A nanobody against a BrnT family toxin

We start with a nanobody of 118 residues, modelled against a BrnT family toxin from an unclassified Methylobacterium. It sits with CDR2 and CDR3 against the toxin and part of its framework beside a helix near the toxin's C terminus. The structures and every effect on binding come from computation, not from experiment.

Here is the target: MPPDGFEGDERKRVLNLEKHGIDFRDAIGVFDHPHLTVETIRNEEVRKVSLGKMDQCVIALVWTDRVGIIRVISARAARRDERQAYTARFGA

And here is the starting nanobody: EVQLVESGGGLVQPGGSLRLSCAASDYTFSSYDMGWYRQAPGKGREFVAAISYSGSTNYADSVKGRFTISRDNSKNTVYLQMNSLRAEDTAVYYCAALNSRRVNEDYWGQGTQVTVSS

Predicted complex (target, then binder):
């Protein structure tokens, strides 16, 4: 589904790039390809995790919905259980 | 609610071709990622192909180079062109509208039978 727009904290973008080697600006590209979204709760806030391929690897993009705008929180390599969910839906 | 109707299945010999169609009833079809899945008797459902709203495609390894997924948003239809068919492609093929923003709100068609037999 096409998003209405993106936003993200610049400090978090830089930290995420240093920590995980993934730039938020690149990671949002997962929304343009087949991807799977699940919900999770952190600190009593509903957050969404979108699983999609970036550079032949499955990544997890963590975000919240801000009135139709995607606010990116983090981007990281997918965990084993997340990769398994992705491949059950879209194959290896 | 999205309603999906598959068509184009049938009996075909090995090496033959079929084209499946899936017509959707939802005005928001152009916003969905769409997929084809299949289920052979006694087996679980397996992924075949997917196409995003933007036209990006993904294929199961077993069908790469033989099957092509495409979409026509003006007709609310997704297609699966199946070439070089093999006996192992025999299955009921299901069209799915994949909701990537609302977890587990996929919509499924009722399926169309494809049988590859000499």
């Amino acid at each position: 589904m096409p998003p209405d727009g993106f936003e993200g904290d610049e400090r978090k973008r830089v930290l995420n790039l240093e920590k995980h080697g993934i730039d938020f600006r690149d990671a949002i590209g997962v929304f343009d390809h087949p991807h799977l979204t699940v919900e999770t709760i952190r600190n009593e806030e509903v957050r969404k995790v979108s699983l999609g391929k970036m550079d032949q690897c499955v990544i997890a993009l963590v975000w919240t919905d801000r009135v139709g705008i995607i606010r990116v929180i983090s981007a990281r390599a997918a965990r084993r259980d997340e990769r398994q969910a992705y491949t059950a839906r879209f194959g290896a | 609610e999205v309603q999906l109707v598959e068509s184009g299945g049938g009996l075909v010999q090995p090496g033959g071709s079929l084209r499946l169609s899936c017509a959707a009833s939802d005005y928001t079809f152009s916003s969905y990622d769409m997929g084809w899945y299949r289920q052979a008797p006694g087996k679980g459902r397996e992924f075949v192909a997917a196409i995003s709203y933007s036209g990006s495609t993904n294929y199961a390894d077993s069908v790469k180079g033989r099957f092509t997924i495409s979409r026509d948003n003006s007709k609310n239809t997704v297609y699966l062109q199946m070439n070089s068919l093999r006996a192992e492609d025999t299955a009921v093929y299901y069209c799915a509208a994949l909701n990537s923003r609302r977890v587990n709100e996929d919509y499924w068609g009722q399926g169309t039978q494809v049988t590859v037999s000499s």

Residues are numbered sequentially along each chain, with no antibody scheme. The binder's CDR2 lies along target D32, H33 and P34, while CDR3 meets the target's N terminus and the strand carrying H35 and T37. Binder Y37, F47, L98 and D106 gather around target R89 and F90. Each round mutates the best design so far, which we call the parent.

Round one combines N58H in CDR2 with V103P in CDR3. This variant is predicted to lose much of its affinity. Binder N58 hydrogen-bonds to the backbone of target F90, and V103 only grazes target T37 and V38. The variant has no reliable placement on the toxin, so we cannot tell whether the histidine ring, the rigid proline or both are responsible.

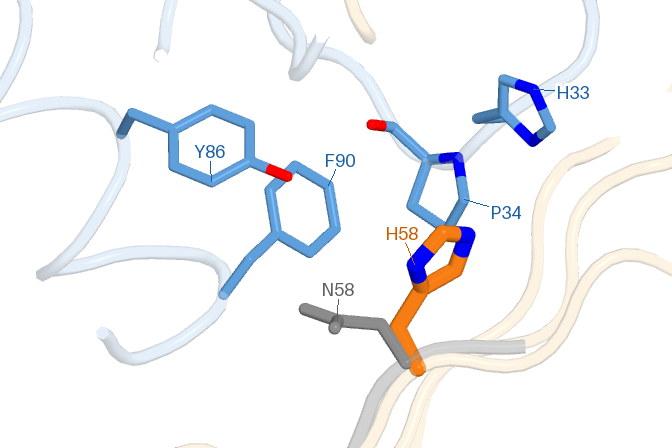
N58H near target H33, P34, Y86 and F90, with the variant laid onto the parent's pose, the old side chain gray, the new one orange and the target blue. Only one of the repeated predictions is pictured each time, with dashes for its possible hydrogen bonds; the description keeps to bonds found in a majority of the models.

Round two tries S56T in CDR2. Following this mutation, the nanobody is expected to bind less tightly. The serine hydrogen-bonds to target H33. Threonine still leans on H33 but bonds to the backbone of target D32 instead, and binder N58 loses its bond to F90. The extra methyl group may unsettle this polar network.

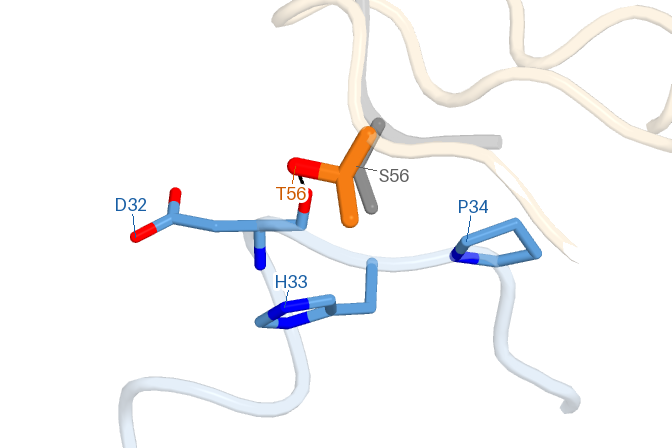
S56T beside target D32, H33 and P34.

Round three brings N99A, in CDR3, and its computed effect on binding is favorable. Asparagine merely brushes target R89, and alanine brushes R89 and H35. Binder Y53 actually slips off target M1 and P2, and S100 loses its hydrogen bond to H35, so these changes do not explain the gain. Perhaps alanine suits the shape of the loop. N99A joins the parent.

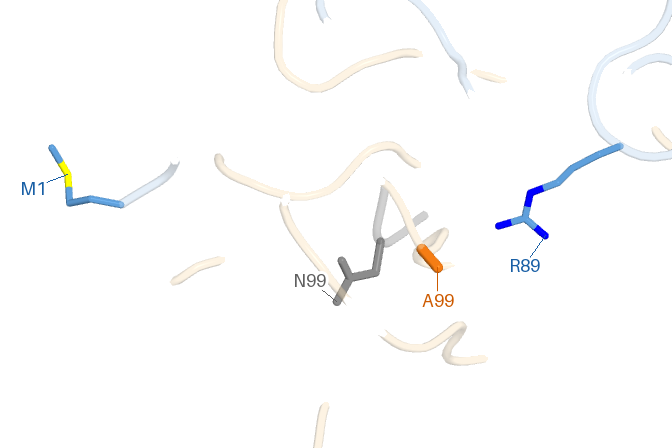
N99A with target M1 and R89.

Round four tests R101N in CDR3. The variant is predicted to lose a great deal of affinity. In the current parent, the arginine lies against target F31, W63 and I70, while its backbone bonds to H35 and T37. Asparagine keeps only a glancing contact with T37. A short polar side chain presumably cannot cover this hydrophobic patch as arginine's long stem does.

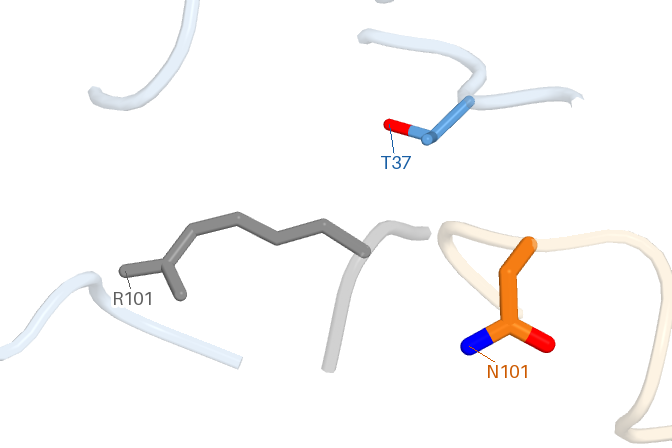
R101N near target T37, with the old binder laid onto the new pose.

Round five is A99S. With this mutation, the nanobody should bind far less tightly in the model. Alanine's faint contacts give way to a hydrogen bond between the serine's backbone and target R89, and binder S31 and Y53 pick up contacts at the target's N terminus. Those additions leave the loss unexplained, and they warn us against judging a design by its contacts alone.

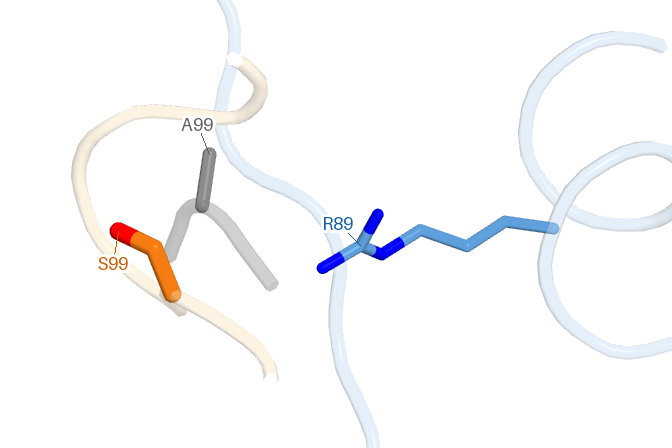
A99S beside target R89.

In round six we have A50N, in CDR2, and the predicted effect is strongly detrimental. The alanine nestles against target P34 and F90, whereas the asparagine variant finds no dependable pose. A larger, polar group is probably hard to fit against these nonpolar rings.

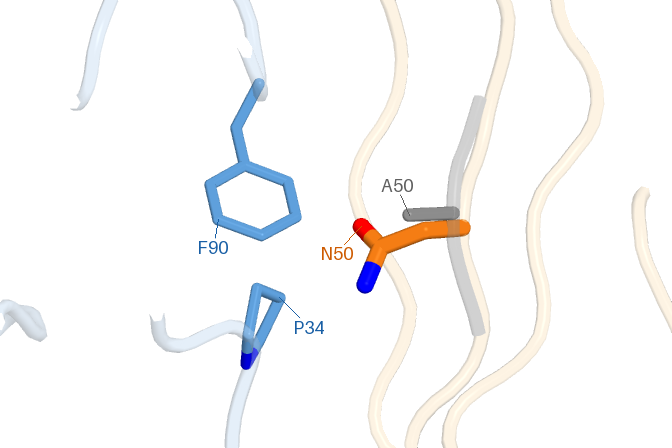
A50N with target P34 and F90.

Round seven makes S100D in CDR3. This variant is expected to lose affinity. Both serine and aspartate rest against target H35, so the contacts offer no explanation. One possibility is that the new charge sheds water without finding a partner to compensate.

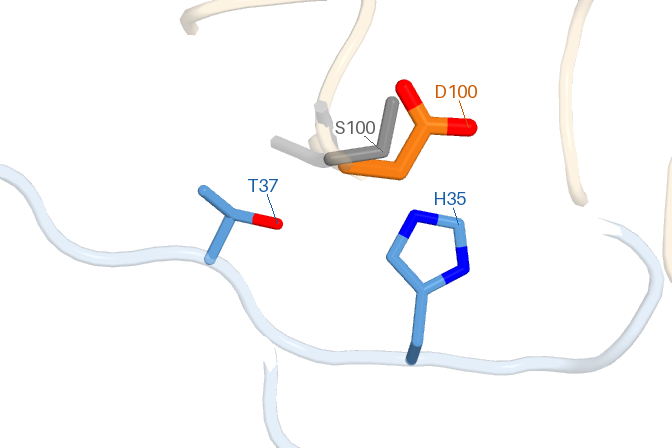
S100D next to target H35 and T37.

Round eight turns to CDR1 with D33Q. Following this mutation, the nanobody is predicted to bind more tightly. The aspartate only skims target H33, P34 and H35, but the longer, neutral glutamine reaches the backbone of H35 and hydrogen-bonds to it, a plausible source of the gain. Binder Y53 also trades its bond to target D32 for one to the backbone of F31, and meets H35. We carry D33Q forward.

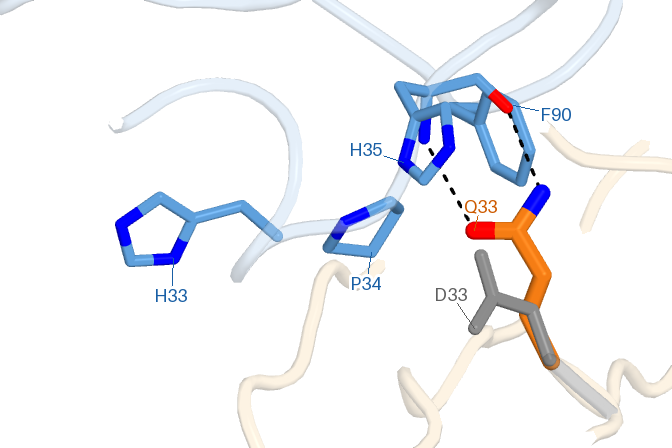
D33Q among target H33, P34, H35 and F90.

Round nine pairs R101Y with R102S in CDR3, and their joint computed effect is favorable. Tyrosine keeps the arginine's contacts with target F31, W63 and I70 and its backbone bonds to H35 and T37. It also lies against M1, P3 and H35 and hydrogen-bonds to the backbone of M1 and P2. Binder S31 and Y53 engage the N terminus too. Position 102 has no lasting target contact with either residue. An aromatic ring plausibly suits this patch, but we cannot divide the credit. Both mutations enter the parent.

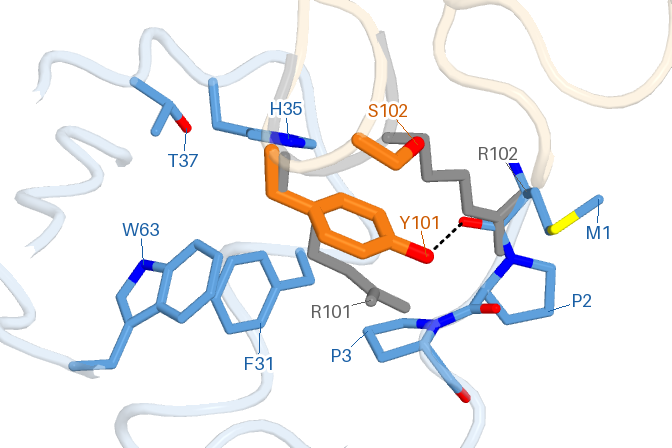
R101Y and R102S with target M1, P2, P3, F31, H35, T37 and W63.

Round ten combines A50R and S52A in CDR2. The variant is predicted to suffer a large loss of affinity. In the parent, A50 meets target P34 and F90, and S52 touches H33 and bonds to the backbone of D32. The variant cannot be placed with confidence. Crowding at position 50 would fit what we saw with asparagine, though this round cannot separate the mutations.

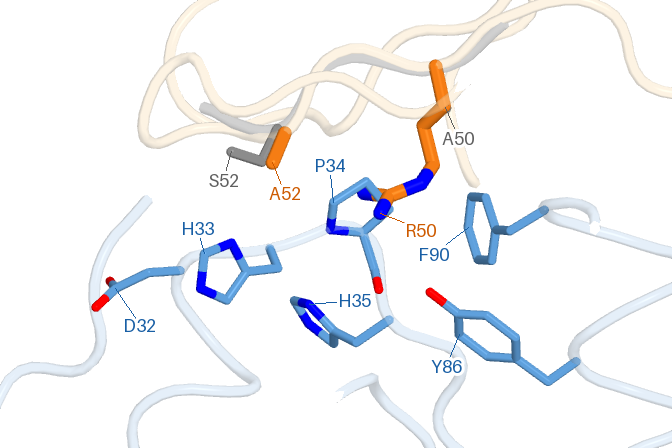
A50R and S52A near target D32, H33, P34, H35, Y86 and F90, with the variant laid onto the parent's pose.

Round eleven tries Y53I in CDR2. After this mutation, we expect the nanobody to bind less tightly. The tyrosine now lies against target M1, P2 and D32, with hydrogen bonds to D32 and the backbone of F31. Isoleucine keeps only the M1 contact, and binder S31 and Y101 each lose a bond to the N terminus. The site seems to benefit from a broad ring with a polar tip.

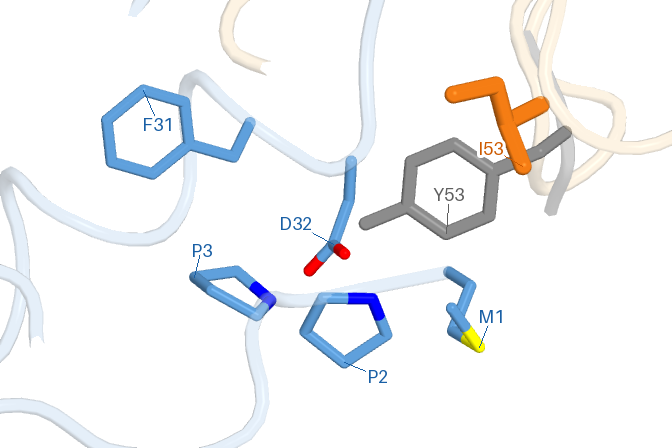
Y53I with target M1, P2, P3, F31 and D32.

Round twelve is Y101V, and its modelled effect on binding is detrimental. Valine still touches target F31 and W63, but gives up M1, P3, H35 and I70, along with the tyrosine's hydrogen bonds. Binder S102 gains a contact with M1. Being hydrophobic is apparently not enough here, and the side chain also needs reach.

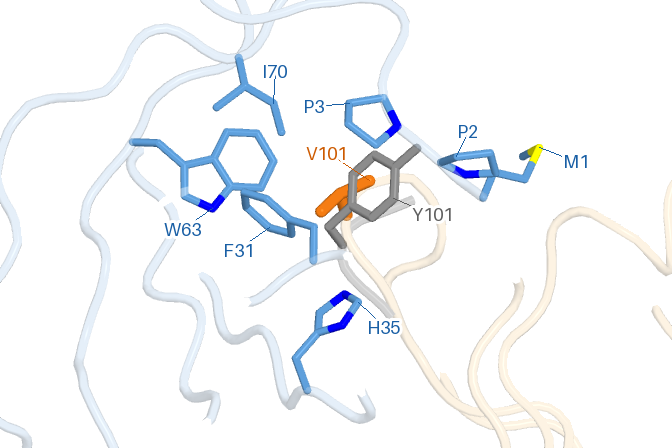
Y101V among target M1, P2, P3, F31, H35, W63 and I70.

Round thirteen introduces S56W. This variant is predicted to keep about the parent's affinity. The serine's hydrogen bond to target H33 goes, and tryptophan lies against D32 and H33. Binder S54 likewise swaps its bond to D32 for simple contact. Added surface may offset the lost bonds, which threonine's small methyl group could hardly do. The parent keeps its serine.

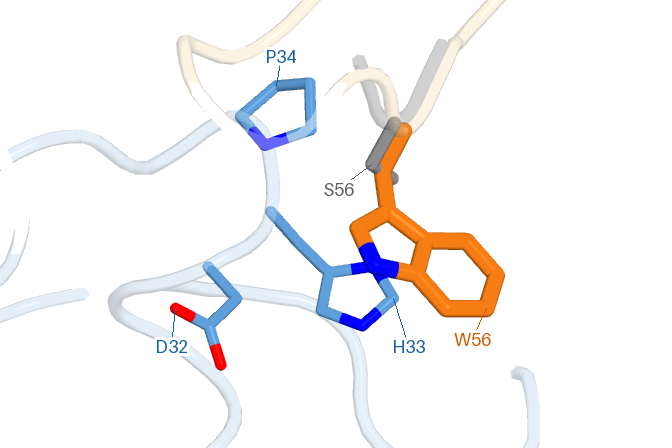
S56W beside target D32, H33 and P34.

Round fourteen couples S31N in CDR1 with Y101R. Following these mutations, the nanobody is expected to bind much less tightly. Asparagine, like the serine, touches target M1 and bonds to its backbone. Arginine retains P3, F31, W63, I70 and the backbone bonds to H35 and T37, but loses the tyrosine's hold on M1 and P2 and its packing against H35. That suggests a cost at position 101, although S31N may contribute.

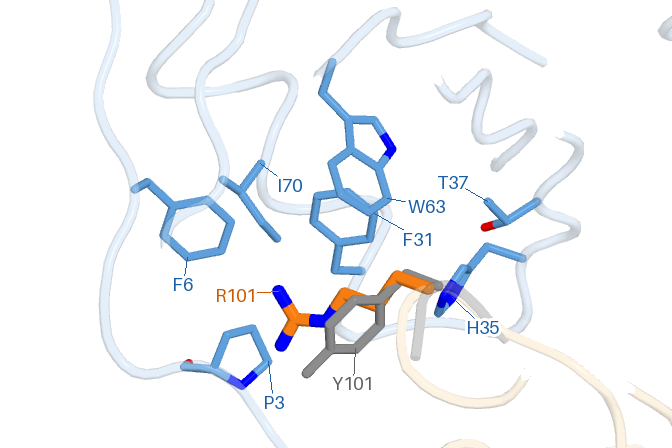
Y101R with target P3, F6, F31, H35, T37, W63 and I70.

Round fifteen takes S52A alone, and the predicted effect is roughly neutral. Alanine loses the hydrogen bond to the backbone of target D32, keeps touching H33 and adds P34. Binder S31 loses its backbone bond to M1. The hydroxyl therefore looks dispensable, which points to A50R as the likelier cause of the loss in round ten. The parent stays as it is.

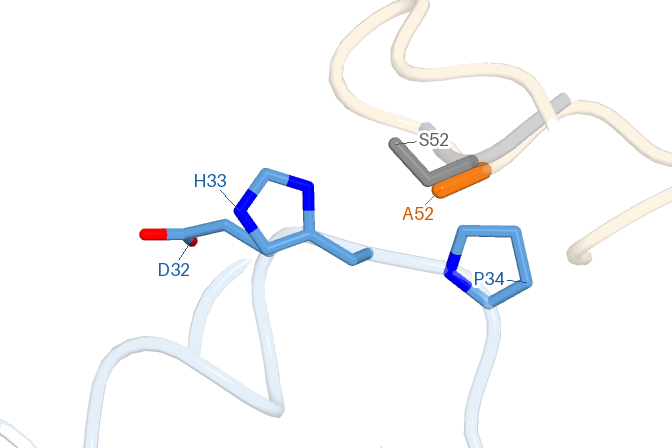
S52A next to target D32, H33 and P34.

Round sixteen tests A99V. The variant is predicted to lose affinity by a wide margin. Where alanine brushes target H35 and R89, valine brushes T37. More tellingly, binder Y101 loses its bonds to target M1 and P2 and its packing against H35. With asparagine, serine and valine all less favorable than alanine, position 99 may act through the loop's conformation, though that remains an inference.

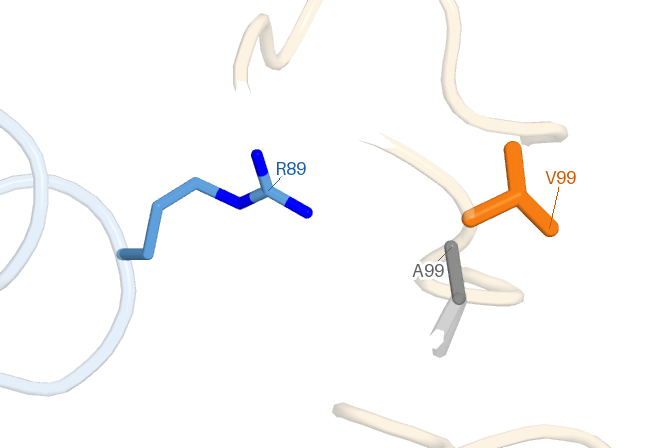
A99V near target R89.

Round seventeen makes Y101W. With this mutation, the nanobody should bind about as tightly as the parent in the model. Tryptophan covers the same target patch and keeps the bonds to M1, H35 and T37, while the bond to P2 becomes a packing contact. Either large aromatic appears to fill the site, and the parent retains tyrosine.

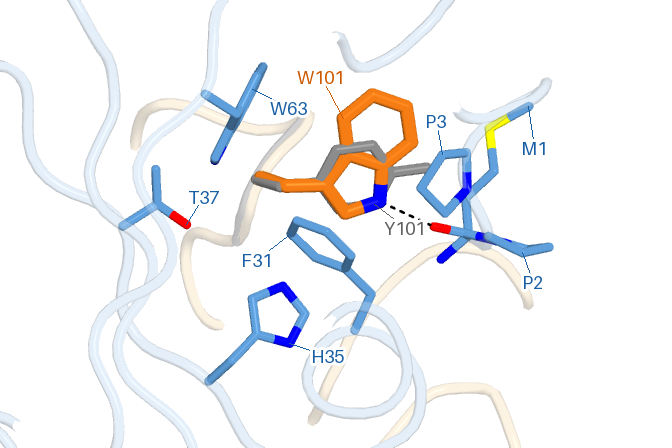
Y101W with target M1, P2, P3, F31, H35, T37 and W63.

Round eighteen brings D106W in CDR3, and its computed effect is severely detrimental. The aspartate forms a salt bridge with target R89, whereas tryptophan holds no stable contact with the target. The whole pose shifts, and binder S31 and Y53 lose contacts at the target's N terminus. The charge pair probably helps to orient the nanobody, though the added bulk may also matter.

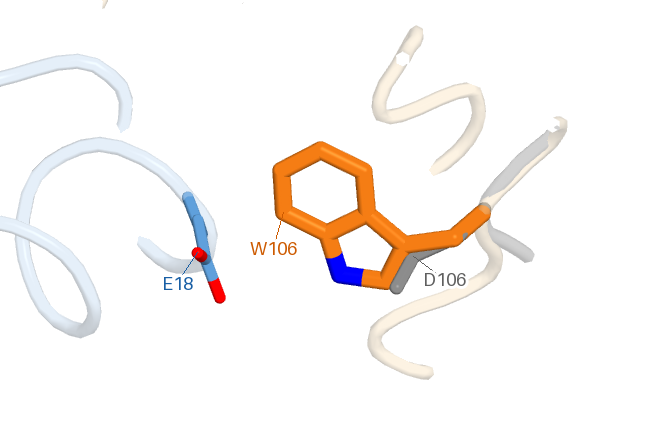
D106W with target E18, with the old binder laid onto the new pose.

The best design overall is thus the one from round nine, carrying D33Q, N99A, R101Y and R102S. It is predicted to bind far better than the starting nanobody, and its interface is modelled with confidence.

Here is its sequence: EVQLVESGGGLVQPGGSLRLSCAASDYTFSSYQMGWYRQAPGKGREFVAAISYSGSTNYADSVKGRFTISRDNSKNTVYLQMNSLRAEDTAVYYCAALASYSVNEDYWGQGTQVTVSS

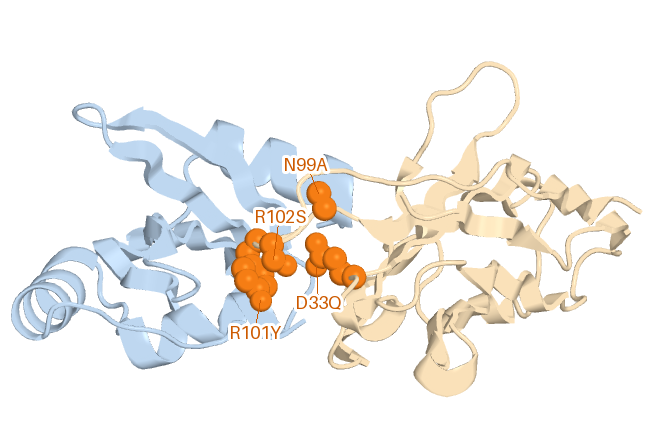
The final complex, with the target pale blue, the binder pale orange and the side chains that differ from the start as orange spheres.

So what does this target want from a binder? The predictions favor a large aromatic, tyrosine or tryptophan, at binder position 101, covering target F31, W63 and I70 and reaching the N terminus. They favor tyrosine at 53 beside target M1, P2 and D32, glutamine at 33 to meet the backbone of target H35, and aspartate at 106 opposite target R89. Binder Y37, F47 and L98 also hold the helix at R89 and F90, though their roles go untested.

Elsewhere the predictions favor small residues: alanine at 50 against target P34 and F90, alanine at 99, and serine over aspartate at 100. Position 52 accepts serine or alanine, and 56 accepts serine or tryptophan but fares worse with threonine. What they advise against is enlarging 50, replacing the alanine at 99, putting a short side chain at 101, trading the ring at 53 for isoleucine, or giving up the salt bridge to target R89.